Student: The target is a bacterial MORN repeat protein, with this sequence: MSKYKYKEILFLRIENGEPKWIENGDADNDGKYIGKIENGKPNGTGSITFPDGREYLGEFKDGKEWNGTQYDKDANENSKYVNGKIEKNDGPLTLINAQSKGHFS

The starting minibinder is: MSEEIREKVKEVLRSIETMKELAKAFEEVYDLALSGKPDKINKRMLARAPVAKILFLELLEQVAERVEEILELAKEEQ

Predicted complex (target, then binder):
């Protein structure tokens, strides 16, 4: 049986403040996701690295950070997520969470 | 039909390149530990390595499944 769902890379592009998961992006301008994908979105274990050097590591659910940690470019813990909620935030939110809380540029 | 097999082989090769990239995350930890420099291992490296290992192993399973699909297609085209 053919299983064409074996994709492991997606890109997160922000256009006019709106996040969009795309297959044909680039790491210089987009967040680069490597991990499990379901219905065209991160879902399961994975990582996303942003052009400014921030990186989230852990679980994703329905395209959003779920259980994991965001690190800044210097490897310091920036944010920690437990069941989709931020329990520690010492820096800028991810674009995914910033969009869900309104417009924080 | 041979184009379909060629495209699936390309997908396997891309997944293997992704696996090589993931392997660098745990390889760098092992290299520091084995070279006597465990103090150079930071917390992000310790967090990234197990994530990379999980994804590496899942991709290995997916590559194996894709190769089985390629073999079935090649058998049908004969």
């Amino acid at each position: 049986m053919s299983k064409y769902k074996y994709k492991e890379i997606l890109f997160l592009r922000i256009e006019n403040g709106e996040p969009k998961w795309i297959e044909n992006g680039d790491a210089d301008n987009d967040g680069k996701y490597i991990g499990k994908i379901e219905n065209g979105k991160p879902n399961g274990t994975g990582s996303i690295t942003f052009p400014d050097g921030r990186e989230y590591l852990g679980e994703f659910k329905d395209g959003k950070e779920w259980n994991g940690t965001q690190y800044d470019k210097d490897a310091n813990e920036n944010s920690k997520y437990v069941n989709g909620k931020i329990e520690k935030n010492d820096g800028p939110l991810t674009l995914i969470n910033a969009q869900s809380k309104g417009h924080f540029s | 039909m041979s184009e379909e097999i060629r495209e699936k082989v390309k997908e396997v090769l891309r997944s293997i390149e992704t696996m090589k990239e993931l392997a660098k995350a745990f390889e760098e930890v092992y290299d520091l530990a084995l070279s006597g420099k465990p103090d150079k291992i930071n917390k992000r490296m310790l967090a990234r390595a197990p994530v990379a290992k999980i994804l590496f192993l899942e991709l290995l399973e997916q590559v194996a499944e894709r190769v089985e699909e390629i073999l079935e297609l090649a058998k049908e085209e004969q």

Tutor: Every structure and binding effect we discuss is predicted by computation, not measured in a laboratory.

Student: What does E4->S + E65->S do to the binder?

Tutor: Predicted binding stays about the same. Position 4, on the first helix, has no steady target contact with either side chain. E65, on the second helix, only grazes the target's K3 and Y6, so serine gives up little. The starting design remains the parent.

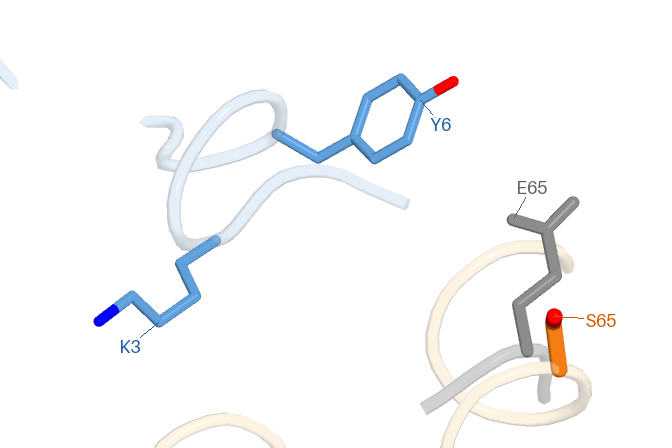
E65->S beside target K3 and Y6, with the old side chain gray, the new one orange and target residues blue. Dashes in these pictures mark polar contacts in a single prediction; some don't hold up in repeat predictions, and the text doesn't count them.

Student: And E58->S + E69->A?

Tutor: Again the modelled interaction hardly changes, so the parent stays. These second-helix mutations remove E58's contact with target K36 and E69's faint touch on target K3 and Y6. Binder R66 gains a hydrogen bond to the Y6 backbone, which may offset the loss.

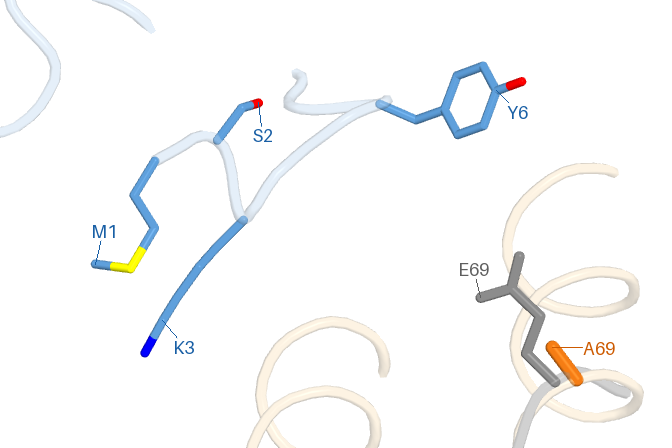
E69->A near target M1, S2, K3 and Y6.

Student: How about E4->F + L59->K?

Tutor: This mutant is predicted to bind worse. F4 makes no steady target contact. On the second helix, L59 rests against target E8, and lysine keeps that contact while adding a salt bridge. The contacts don't explain the decline, though confining a flexible, charged side chain can cost more than a salt bridge repays.

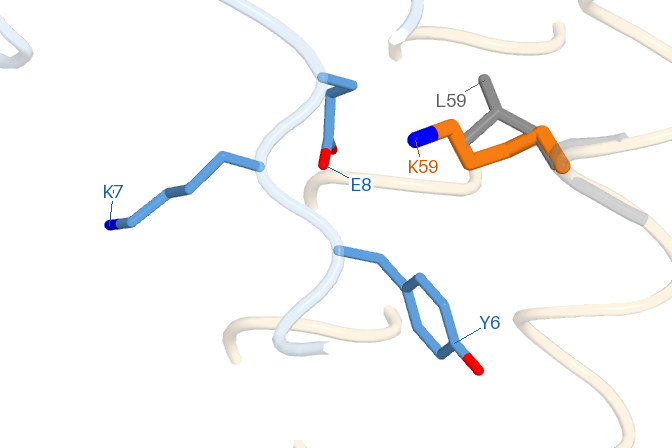
L59->K with target Y6, K7 and E8.

Student: What happens with R48->Y + Q62->W?

Tutor: The modelled interaction gets weaker. In the parent's second helix, R48 lies against target L57 and forms a salt bridge with target E55. Tyrosine keeps the L57 contact but has no positive charge for E55, a plausible cause. Tryptophan sits against target Y6, as Q62 already does.

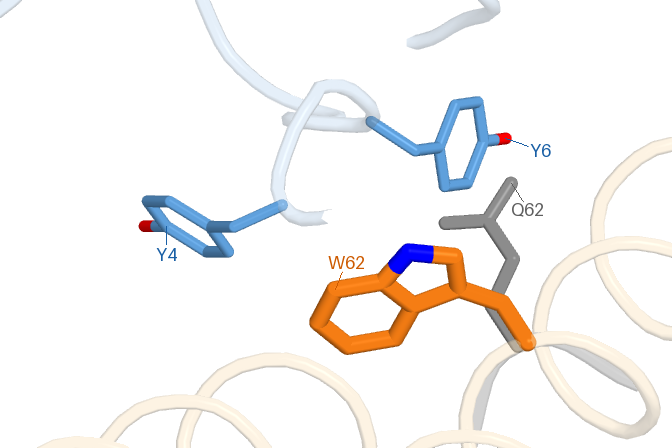
Q62->W beside target Y4 and Y6.

Student: What about E4->A + E58->D?

Tutor: That is expected to make no real difference, and we keep the parent. Position 4 still has no steady contact. D58 forms a salt bridge with target K36, where glutamate simply leans against it. Perhaps water competes for these charges, leaving little net gain.

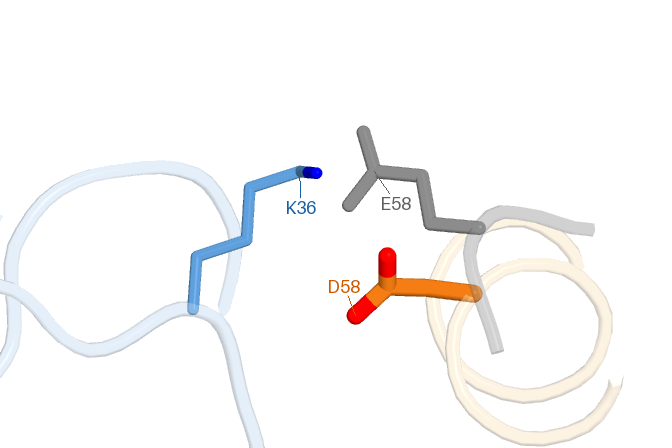
E58->D next to target K36.

Student: And V51->N + I54->N, both on the second helix?

Tutor: The mutant is predicted to bind about as well as the parent, which stays. V51 lies against target G46, and asparagine instead hydrogen-bonds to that glycine's backbone. N54 mostly loses isoleucine's contact with target T45. Meanwhile, binder R66 bonds to the backbone of target Y6 and binder E69 settles against that residue, so gains and losses may cancel.

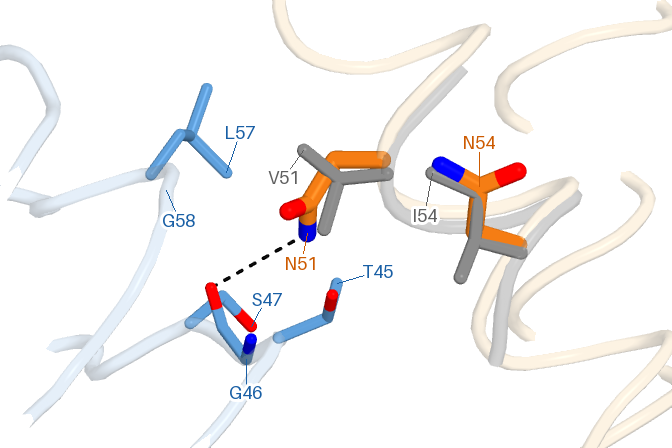
V51->N + I54->N with target T45, G46, S47, L57 and G58.

Student: What comes of N42->L + R44->S?

Tutor: It is expected to hurt badly, and the mutant has no reliable bound arrangement. In the parent, loop residue N42 only brushes target A75, while R44 on the second helix lies against target Y71 and A75. Serine is probably too short to replace arginine there, although the two mutations can't be separated.

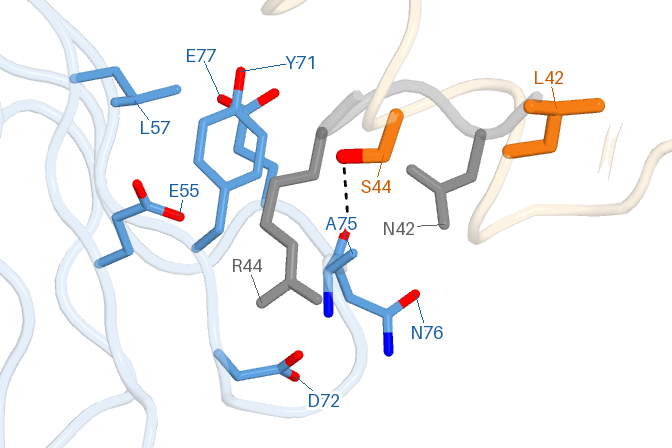
R44->S + N42->L in the region of target E55, L57, Y71, D72 and A75.

Student: How does R44->T + V51->T fare?

Tutor: Binding is predicted to be worse. T44 keeps target A75 but loses Y71, and T51 only skims target T45, G46 and L57. Binder N42 gains contact with A75, apparently without making up for the loosening at both mutated positions.

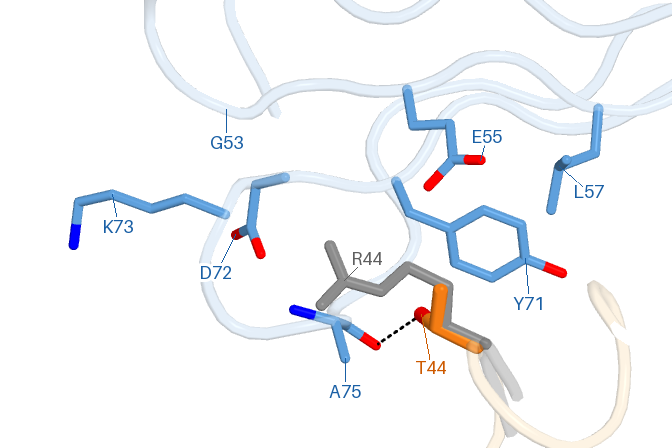
R44->T among target E55, L57, Y71, D72 and A75.

Student: What about L22->E + Q62->E?

Tutor: This pair is expected to hurt. Position 22, on the first helix, just grazes target I34 either way. E62 loses glutamine's contact with target Y6 and brings a negative charge close to target E8. That repulsion may contribute, even though binder R44 gains a contact with target E55.

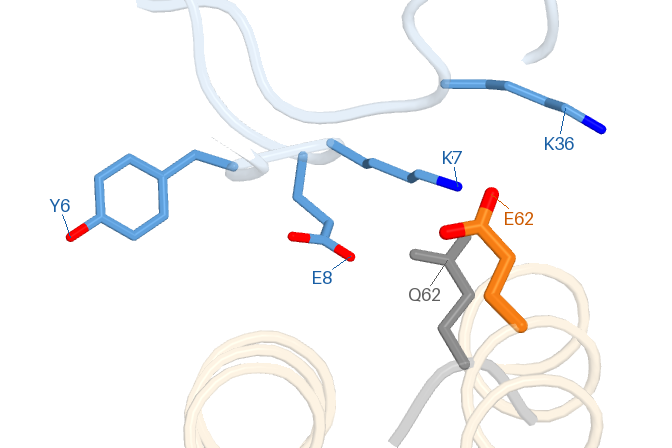
Q62->E near target Y6, K7, E8 and K36.

Student: And L55->V + E58->Y?

Tutor: The modelled interaction gets stronger, so this mutant becomes the parent. On the second helix, L55 touches target I34, G35, T45 and G46, whereas valine keeps only G35 and T45. Y58 lies against target K36, as glutamate does, and binder V51 gains target L57. Glycines leave a shallow surface, so a smaller side chain may let the helix sit better, but either mutation could be responsible.

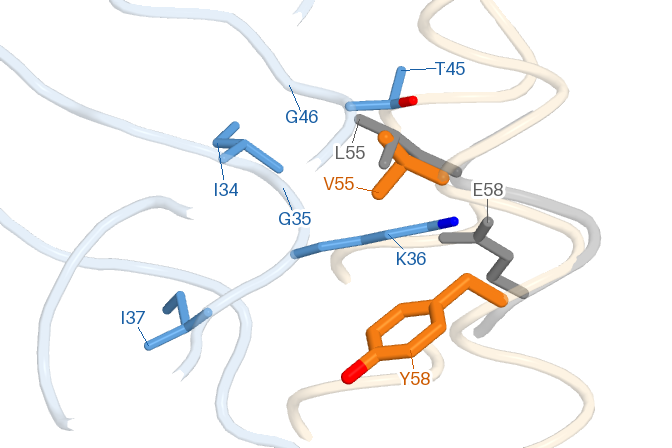
L55->V + E58->Y against target I34, G35, K36, T45 and G46.

Student: From that parent, what does R48->Q + V51->I do?

Tutor: It weakens the modelled interaction. I51 touches the same target residues as valine: T45, G46 and L57. Neutral Q48 loses the salt bridge to target E55 and most of the contact with L57. Binder R44 now pairs with E55, but that seems a poor substitute for arginine at 48.

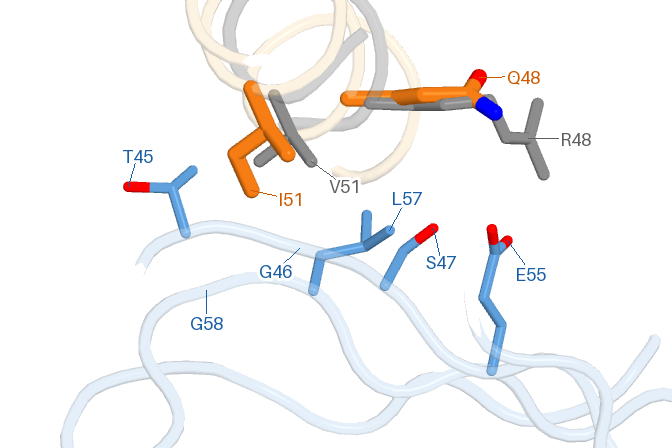
V51->I + R48->Q with target T45, G46, E55 and L57.

Student: What about T18->R + R44->D?

Tutor: This mutant is predicted to bind far worse, with no trustworthy placement on the target. In the parent, T18 on the first helix hydrogen-bonds to target E8, while R44 touches target Y71 and A75 and bonds to the D72 backbone. Aspartate is short and would bring negative charge to an acidic region, though the bulk of R18 could also matter.

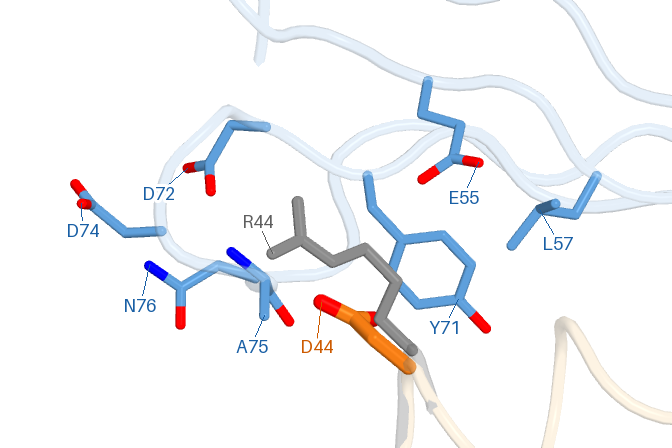
R44->D laid onto the parent's pose, near target E55, Y71, D72, D74 and A75.

Student: And E11->M + K43->R?

Tutor: The prediction is for worse binding. E11, on the first helix, rests against target K5, while methionine only brushes target Y4 and K5. At position 43 on the second helix, a faint touch on target Y71 gives way to a salt bridge with target E77. Losing an acidic partner for K5 might outweigh that gain.

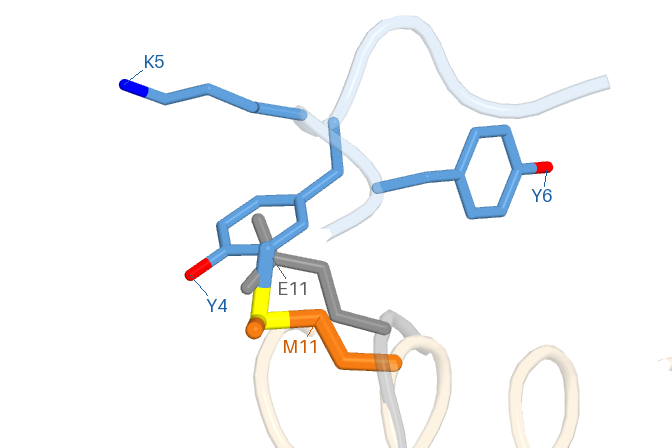
E11->M beside target Y4, K5 and Y6.

Student: How does S15->T + Y58->E turn out?

Tutor: It is expected to help, and this mutant is the new parent. S15, on the first helix, only grazes target E8. Threonine both hydrogen-bonds to it and nestles against it, while binder T18 loses its own bond to E8. The restored E58 makes little contact with target K36, and binder E69 gains a hydrogen bond and close contact with target Y6. Threonine's hydroxyl and extra methyl plausibly suit E8, though its effect isn't isolated.

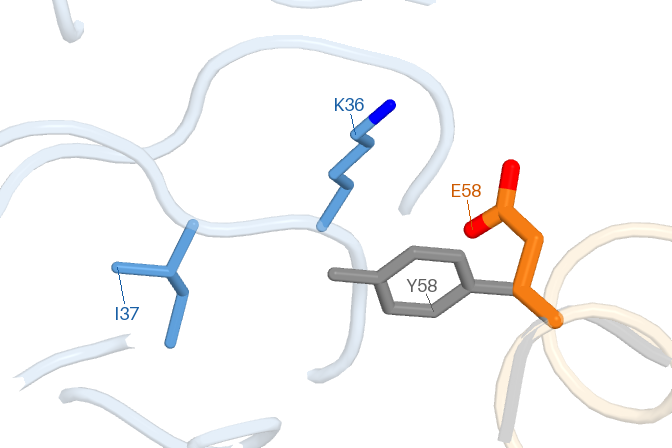
Y58->E next to target K36 and I37.

Student: What happens with E11->F + V55->L?

Tutor: The modelled interaction gets much weaker. E11 has no steady contact in this parent, while F11 reaches target Y4 and Y6. L55 adds target I34 to valine's G35 and T45, and binder E58 forms a salt bridge with target K36. However, binder T15 loses its hold on target E8, and binder V51 loses target L57. The larger side chains may push the helices out of position.

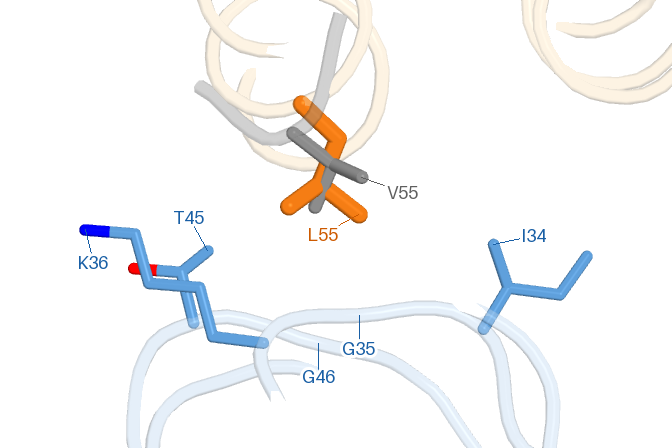
V55->L with target I34, G35, K36, T45 and G46.

Student: And R66->K + E69->Y, on the second helix?

Tutor: That mutant is predicted to bind worse. K66 lies against target Y6 as arginine does, but Y69 loses glutamate's hydrogen bond and contact with Y6. Binder T18 regains its bond to target E8. The loss at 69 may matter, although the earlier mutant with alanine there, made when the contact was faint, shows little change.

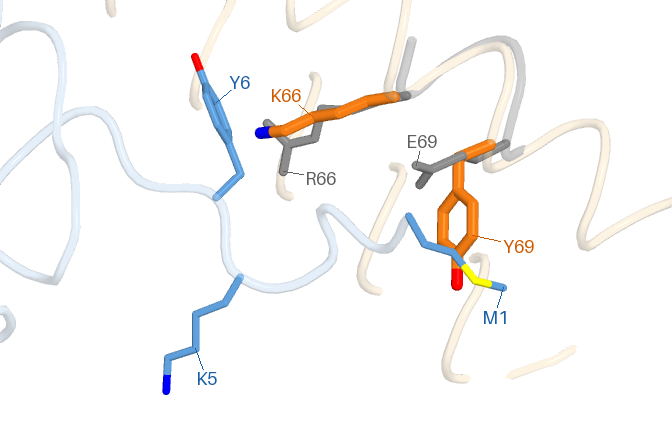
E69->Y + R66->K near target M1, K5 and Y6.

Student: What about T15->V + L59->V?

Tutor: This is expected to hurt a great deal. Valine resembles threonine in shape but lacks its hydroxyl, so V15 loses the hydrogen bond and scarcely touches target E8. V59 still contacts E8, while binder R14 gains a salt bridge and binder T18 a hydrogen bond to it. These seem not to replace T15, though shortening L59 may share the blame.

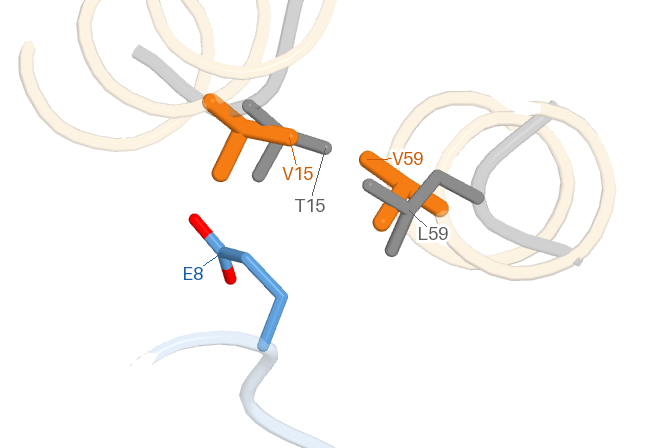
T15->V + L59->V around target E8.

Student: And T15->K + K75->E?

Tutor: Predicted binding is far worse. Position 75, on the second helix, has no steady target contact either way. K15 replaces threonine's interactions with a salt bridge to target E8 and a hydrogen bond to the target Y6 backbone. Binder T18 bonds to E8 and binder R66 to Y6, but binder E69 loses Y6. Long lysine may disturb the fit, though the contacts alone don't explain so large a drop.

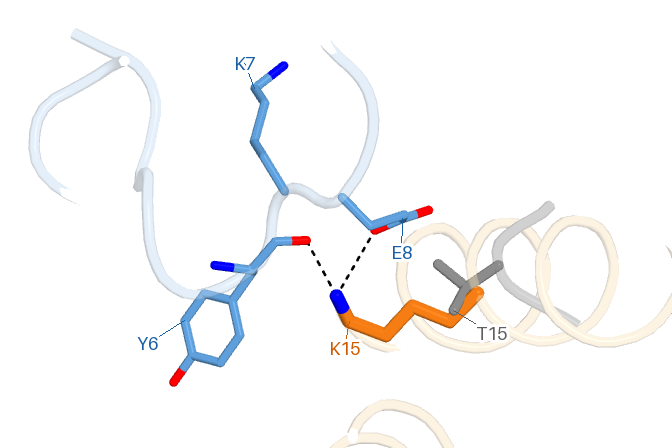
T15->K with target Y6, K7 and E8.

Student: Which design comes out best overall?

Tutor: The one carrying S15->T + L55->V, with position 58 back at its original glutamate. It is predicted to bind far better than the start, and its modelled interface is confident. Its sequence is: MSEEIREKVKEVLRTIETMKELAKAFEEVYDLALSGKPDKINKRMLARAPVAKIVFLELLEQVAERVEEILELAKEEQ

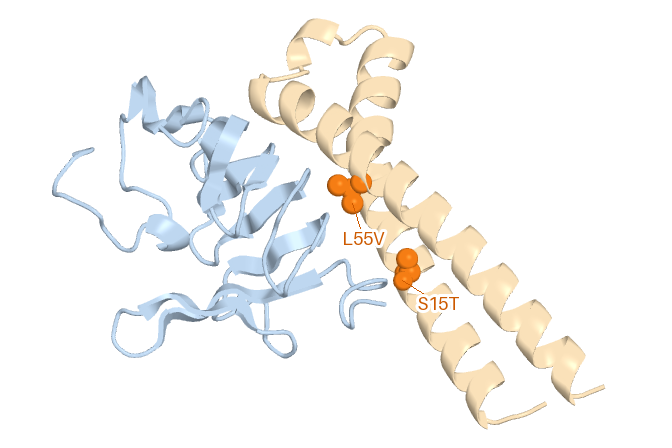
The final complex, with the target pale blue, the binder pale orange and side chains that differ from the start as orange spheres.

Student: So what does this target want from a binder?

Tutor: Since the mutations come in pairs, each preference is an inference. The predictions favor long, positive side chains at binder positions 44 and 48. R44 covers target Y71 and A75 and bonds to the D72 backbone, while R48 pairs with target E55 and lies on L57. Every mutant replacing either is predicted to bind worse.

Along the same helix, they favor compact nonpolar residues: A47 on target Y71, V51 on G46 and L57, and V55 on G35 and T45. Binder I54 also meets target T45, although a mutant with asparagine at both 51 and 54 is tolerated. From the first helix, L22 rests on target I34.

Target E8 seems best served by the small hydroxyl-bearing T15, with L59 alongside, and target Y6 by the binder's polar Q62, R66 and E69. Position 58 appears tolerant.

The predictions argue against short or acidic residues at 44, neutral ones at 48, negative charge at 62, and extra bulk at 11 and 55 together. They also discourage adding a salt bridge for its own sake, as with lysine at 15 or 59: a close fit that preserves the neighboring contacts seems to count for more.